# Computational optimization of a nanobody against a HicB family antitoxin

The most distinctive residue of this site is a phenylalanine on a β-strand, where three side chains of the starting binder converge. It belongs to a HicB family antitoxin from a bacterial type II toxin-antitoxin system; the sequence used may be one domain of the full protein.

Target sequence: MNAALYPARIWREGGVYYVQFLDLENGFTFGNTLLEAQDMAADVLSALLASCIEHGAPIPEPSSRKGKDIYLIAPDAKVQAALLLRTARASRSQGEVAEAMGTTWQAYQKIEQPDANTTLSKLQKAAKVLGKRLVIELR

That phenylalanine is F30. Around it, target strands supply W11, E13, V16, Y18, Q20, F28 and T29, a helix supplies V44 and L48, and loops supply E25, N26 and N32. The site is therefore largely greasy and aromatic, with acidic residues at E13 and E25.

The binder is a nanobody, numbered sequentially along the chain shown.

Starting design: QVQLQESGGGLVQAGGSLRLSCVASGRSISLDAMVWFRQAPGKERKFVAAIGNFSTLYAESVKGRFTISRDNAKNTVHLQMNSLKPEDTAVYYCHSIYFPTGEKYWGKGTQVTVSS

In its modelled complex, A33, A50 and L57 lay against F30, and F54 sat on V44 and L48. F99 covered W11, Y18, Q20 and F28, while I97 touched Y18 and L31 met E25 and N26. Polar contacts came from S55, hydrogen-bonded to T29, from the backbone of Y58, hydrogen-bonded to N32, and from K104, in a salt bridge with E13.

No laboratory measurements were used: structures and binding outcomes alike are computational predictions. Each design below was compared with the template, meaning the best design up to that point.

## 1. Positions 50 and 51 in CDR2

The first design combined A to M at position 50 with I to Y at position 51. In the template, A50 rested on the target's F30, and I51 only grazed the same residue. The pair was predicted to destabilize the complex strongly, so the template was unchanged. The model gave no reliable placement for the new binder, and its contacts cannot be read. Both new side chains are larger than the old ones, so crowding near F30 is a plausible cause, though the two mutations cannot be separated.

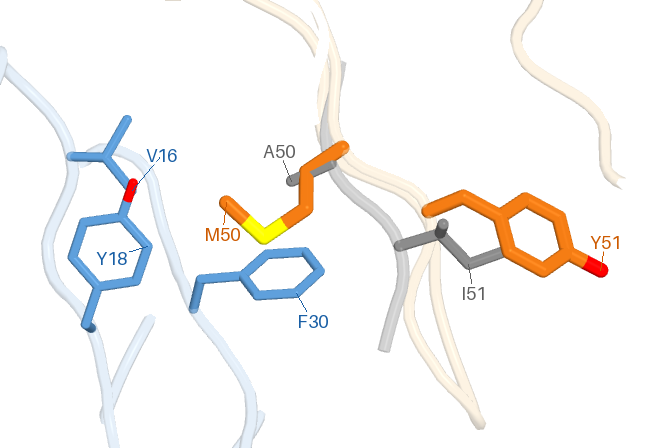
A to M at position 50 and I to Y at position 51, with the old side chains in gray, the new ones in orange and target residues V16, Y18 and F30 in blue. Dashes in these pictures mark polar contacts in a single prediction; the text counts only contacts that most of the models share.

## 2. Positions 30 and 57 in CDR1 and CDR2

Here S to L at position 30 was paired with L to F at position 57. S30 had made only marginal contact with the target's F28, whereas L57 was well packed against F30, G31 and N32. Predicted affinity was much lower, and the template stayed in place. Again the binder could not be placed with confidence. Phenylalanine is bulkier than leucine and may not fit the space beside F30, but the added leucine at position 30 could equally be responsible.

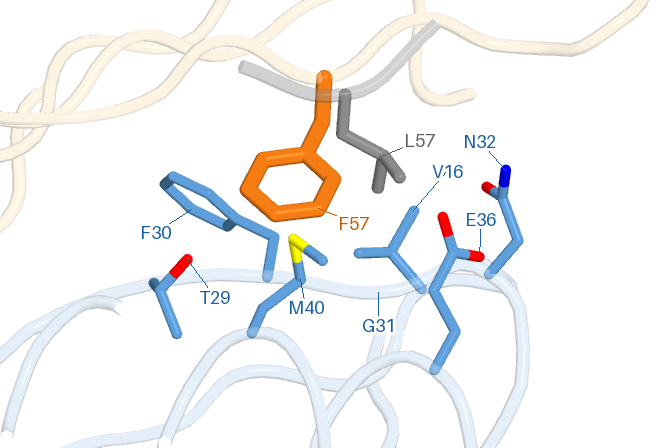
L to F at position 57, shown with target residues V16, T29, F30, G31, N32, E36 and M40.

## 3. Positions 54 and 99 in CDR2 and CDR3

This design carried F to N at position 54 and F to Y at position 99. F54 had covered V44 and L48 on the target helix, and F99 had spanned W11, Y18, Q20 and F28. The double mutant heavily underperformed the template in silico and was not carried forward. Without a dependable pose, no new contacts can be assigned. Polar asparagine is a poor match for the greasy V44 and L48, which may explain part of the loss; the share due to tyrosine is unknown.

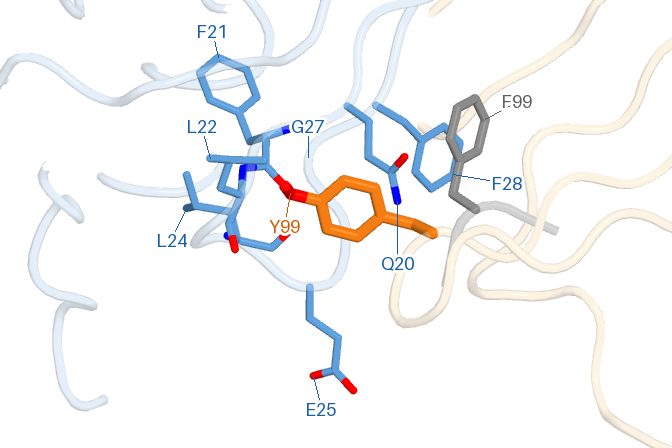
F to Y at position 99, shown with target residues Q20, F21, L22, L24, E25, G27 and F28.

## 4. Positions 33 and 54 in CDR1 and CDR2

A to L at position 33 was tested together with F to L at position 54. A33 is a small residue that touched F28 and F30 of the target, and F54 was the side chain seated on V44 and L48. The result was a large predicted loss, leaving the template as before. The model did not settle on a trustworthy pose. Leucine at position 33 may be too large for the space alanine filled, but the outcome belongs to the pair.

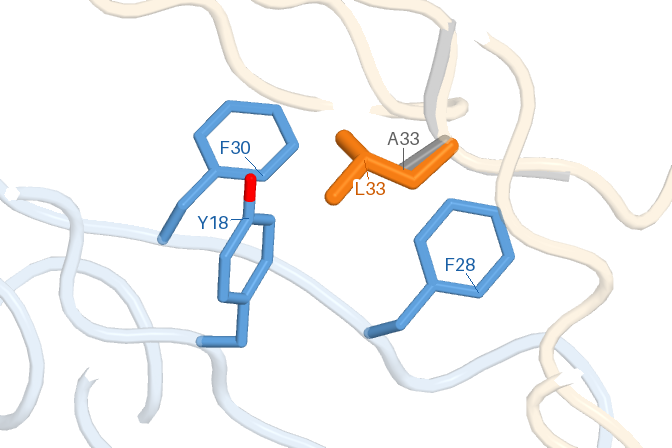
A to L at position 33, laid onto the earlier design's pose, with target residues Y18, F28 and F30.

## 5. Positions 29 and 104 in CDR1 and CDR3

The next design joined I to L at position 29 with K to R at position 104. I29 had no lasting contact with the target, while K104 formed the salt bridge with E13. This combination was predicted to stabilize the complex, and both mutations entered the template. R104 kept the salt bridge, L29 still made no steady contact, and F99 no longer packed against Y18. Arginine preserves the positive charge that E13 favors, but the contacts do not show where the gain arose.

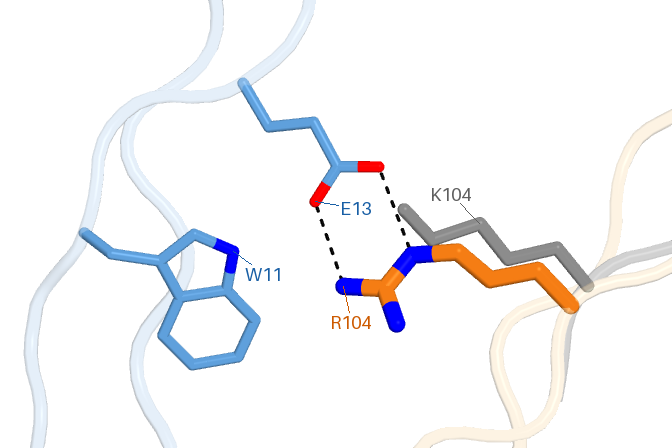
K to R at position 104, shown with target residues W11 and E13.

## 6. Positions 31 and 104 in CDR1 and CDR3

L to M at position 31 came with R to Y at position 104. L31 lay against E25 and N26 of the target, and R104 held the salt bridge with E13. Predicted affinity fell sharply, so the template kept L31 and R104. M31 preserved both of its predecessor's contacts, but Y104 found no steady partner. Tyrosine carries no positive charge to pair with E13, which makes the lost salt bridge the likelier cause.

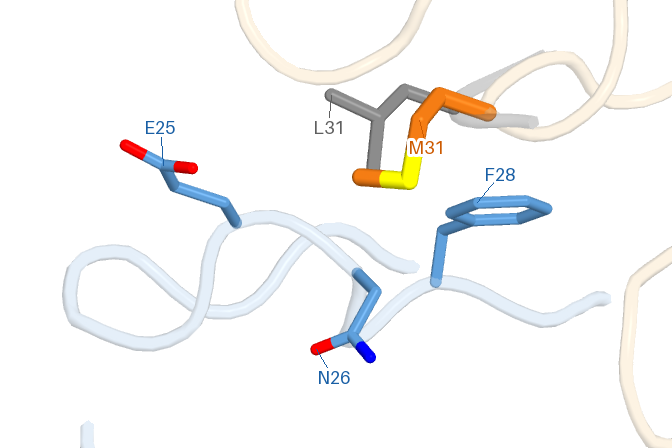
L to M at position 31, shown with target residues E25, N26 and F28.

## 7. Positions 31 and 51 in CDR1 and CDR2

In this design L to F at position 31 accompanied I to P at position 51. L31 still touched E25 and N26, and I51 remained at the fringe of F30. The complex was predicted to be strongly destabilized, and the template did not change. F31 held E25 but lost N26, P51 kept the same marginal contact, and F54 gained A47 on the target helix. These modest shifts do not account for so large a loss.

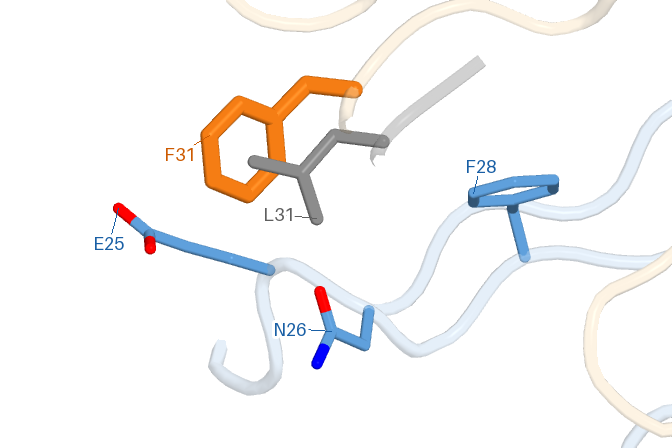
L to F at position 31, shown with target residues E25, N26 and F28.

## 8. Positions 55 and 57 in CDR2

Two neighboring parts of CDR2 were altered by S to G at position 55 and L to V at position 57. S55 had hydrogen-bonded to T29 and packed on F30; L57 had touched F30, G31 and N32. The design underperformed the template in silico by a clear margin and was set aside. V57 retained all three contacts, whereas G55 lost the hydrogen bond and only skimmed F30. Glycine has no side chain to replace serine's hydroxyl, so position 55 is the more likely source of the loss.

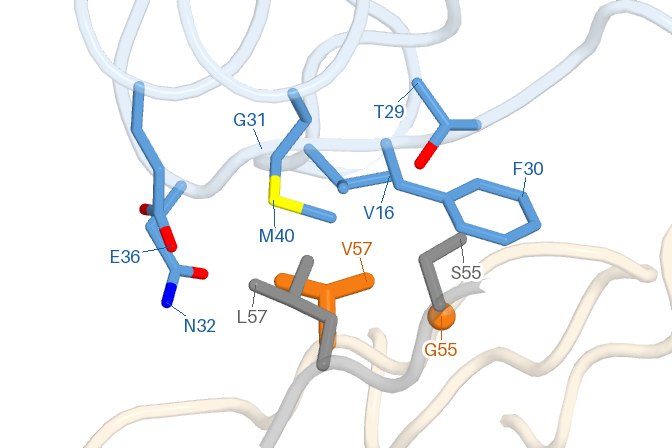
S to G at position 55 and L to V at position 57, shown with target residues V16, T29, F30, G31, N32, E36 and M40.

## 9. Positions 55 and 56 in CDR2

S to W at position 55 was joined by T to I at position 56. The template's S55 supplied the hydrogen bond to T29 and contact with F30, while T56 came only marginally near F30. A large predicted loss followed, and neither mutation was kept. No reliable interface emerged from the model. Tryptophan is far larger than serine and may be too bulky here, although the effect of isoleucine was not isolated.

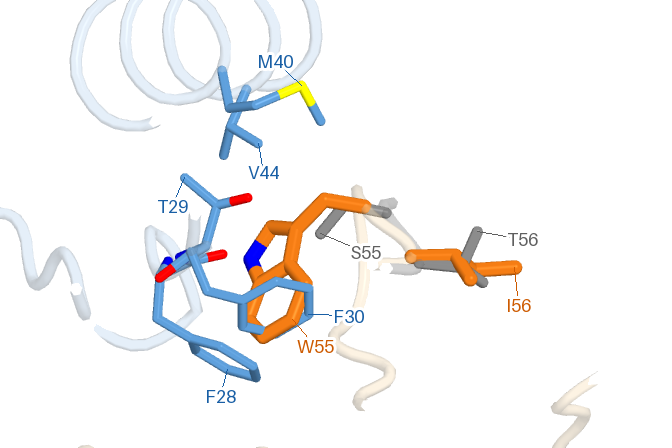
S to W at position 55 and T to I at position 56, laid onto the earlier design's pose, with target residues F28, T29, F30, M40 and V44.

## 10. Positions 99 and 104 in CDR3

This pair consisted of F to I at position 99 and R to K at position 104. F99 packed against W11, Q20 and F28 in the template, and R104 bridged to E13. Predicted affinity was far lower, and the template was retained. K104 preserved the salt bridge, but I99 lost W11; elsewhere, L31 lost N26 and A33 lost F30. Isoleucine is shorter than phenylalanine and may cover this aromatic patch less fully.

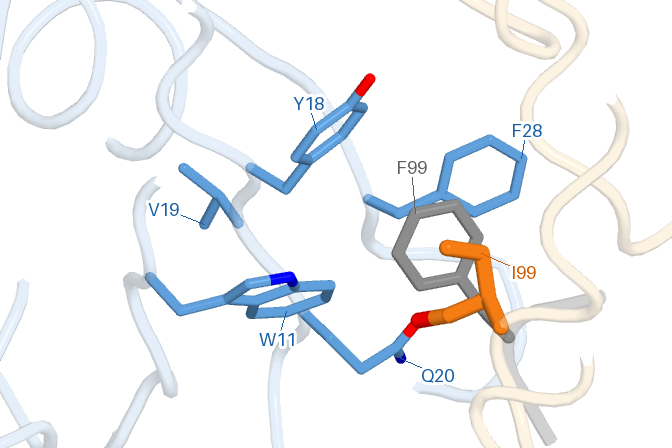
F to I at position 99, shown with target residues W11, Y18, V19, Q20 and F28.

## 11. Positions 97 and 99 in CDR3

I to V at position 97 was combined with F to M at position 99. I97 had packed on Y18, and F99 on W11, Q20 and F28. The design outperformed the template in silico, and both mutations were carried forward. V97 held Y18, while M99 kept all three of the old contacts and added Y18; R104 also packed more closely on E13. Methionine's long, flexible, greasy side chain may suit this patch, though the pair was scored together.

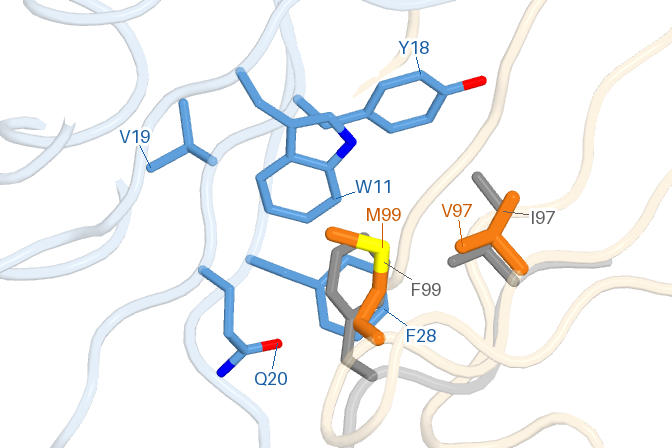
I to V at position 97 and F to M at position 99, shown with target residues W11, Y18, V19, Q20 and F28.

## 12. Positions 52 and 100 in CDR2 and CDR3

G to K at position 52 and P to R at position 100 both introduced positive charge. G52 had only brushed F28 and F30, and P100 packed on the target's E25. The double mutant was predicted to destabilize the complex severely, so the template stood. Its binding pose was too uncertain to interpret. Arginine near acidic E25 might have been expected to help, so charge alone does not explain the result.

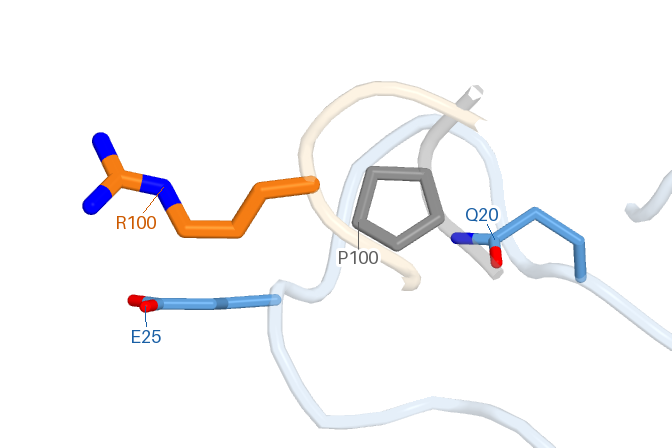
P to R at position 100, shown with target residues Q20 and E25.

## 13. Positions 31 and 104 in CDR1 and CDR3

L to N at position 31 was tried with R to K at position 104. L31 touched E25 and N26, and R104 both packed on E13 and formed its salt bridge. Predicted affinity was essentially unchanged, and the template was kept. N31 lost N26 but held E25, while K104 reproduced both interactions with E13. Lysine and arginine share a positive charge, which probably explains why the exchange was tolerated.

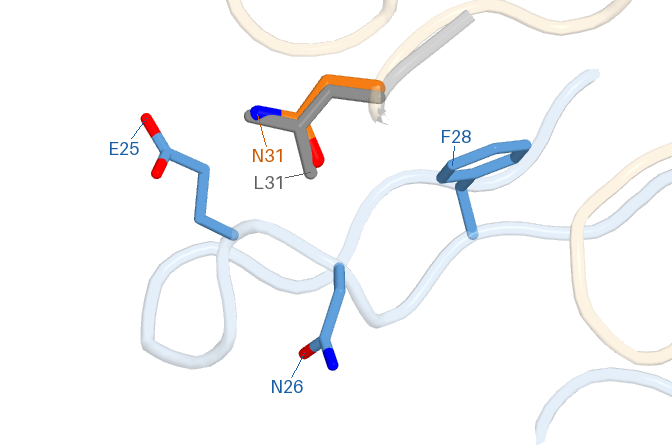
L to N at position 31, shown with target residues E25, N26 and F28.

## 14. Positions 33 and 50 in CDR1 and CDR2

Two alanines were replaced, with A to W at position 33 and A to Y at position 50. A33 contacted Y18, F28 and F30, and A50 lay on F30. The outcome was a large predicted loss, and the template retained both alanines. The model again offered no dependable pose. Two big aromatic side chains probably overfill a space that alanines had occupied, though their separate effects remain unknown.

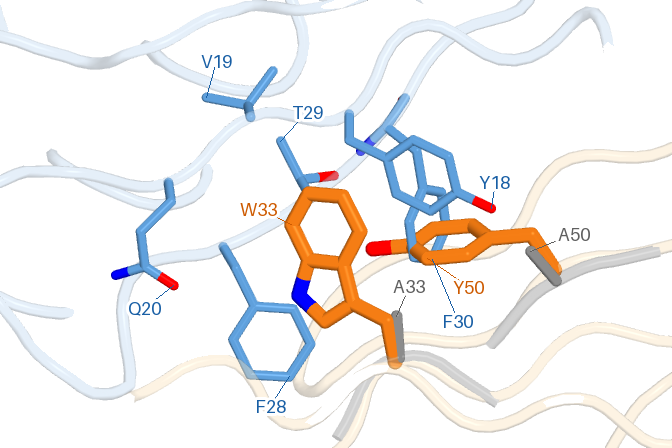
A to W at position 33 and A to Y at position 50, laid onto the earlier design's pose, with target residues Y18, V19, Q20, F28, T29 and F30.

## 15. Positions 54 and 102 in CDR2 and CDR3

F to L at position 54 was paired with G to L at position 102. F54 packed on V44 and L48, whereas G102 had no steady contact with the target. A predicted gain in affinity resulted, and both mutations joined the template. L54 kept the two helix contacts, and L102 reached W11, although M99 lost Y18. The new greasy contact with W11 may have contributed to the improvement.

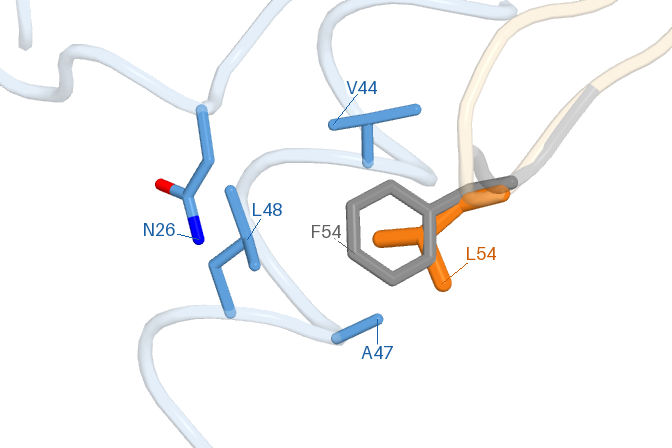
F to L at position 54, shown with target residues N26, V44, A47 and L48.

## 16. Positions 53 and 97 in CDR2 and CDR3

The last design joined N to E at position 53 with V to I at position 97. N53 made slight contact with F28, and V97 packed on Y18. No meaningful change in affinity was predicted, so the template was left as it was. E53 still only grazed F28, and I97 still covered Y18. Valine and isoleucine are similar greasy side chains, consistent with the neutral result.

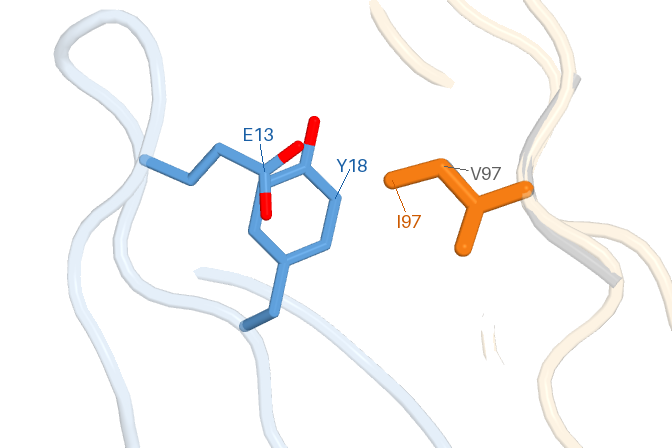
V to I at position 97, shown with target residues E13 and Y18.

## Final design

The best design overall was the template left after design 15. It carries I29L, F54L, I97V, F99M, G102L and K104R, and shows a large predicted gain over the starting binder.

Final sequence: QVQLQESGGGLVQAGGSLRLSCVASGRSLSLDAMVWFRQAPGKERKFVAAIGNLSTLYAESVKGRFTISRDNAKNTVHLQMNSLKPEDTAVYYCHSVYMPTLERYWGKGTQVTVSS

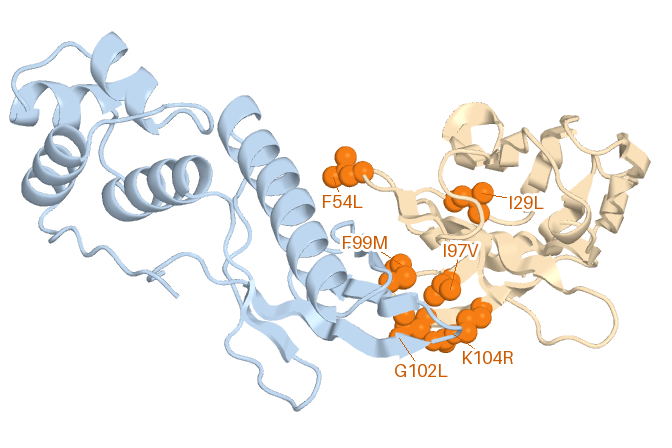
The whole final complex, with the target in pale blue, the binder in pale orange and the side chains that differ from the start as orange spheres.

## What this target wants from a binder

The predictions favor a greasy surface with a few well-placed polar contacts. Near F28 and F30, binder positions 33 and 50 favor alanine; every larger replacement came with a large predicted loss, though always within a pair. Position 57 suits leucine, and valine kept its contacts.

Position 54 needs a greasy side chain for V44 and L48. Leucine served in the final design, and its earlier failure alongside A33L points toward position 33 without proving it. Position 99 favors long, flexible methionine across W11, Q20 and F28, while leucine at position 102 adds cover on W11. At position 97, valine and isoleucine appear interchangeable against Y18.

Position 104 should stay positive to pair with E13: arginine and lysine both kept the salt bridge, and tyrosine lost it. Serine at position 55 is worth keeping for its hydrogen bond to T29, as is the backbone hydrogen bond from Y58 to N32. Position 31 is more permissive, since asparagine was tolerated there despite losing N26.

The predictions advise against bulk at positions 33, 50 and 55, and against a polar side chain at 54. Positions 52 and 100 are best left as glycine and proline until each is tested alone.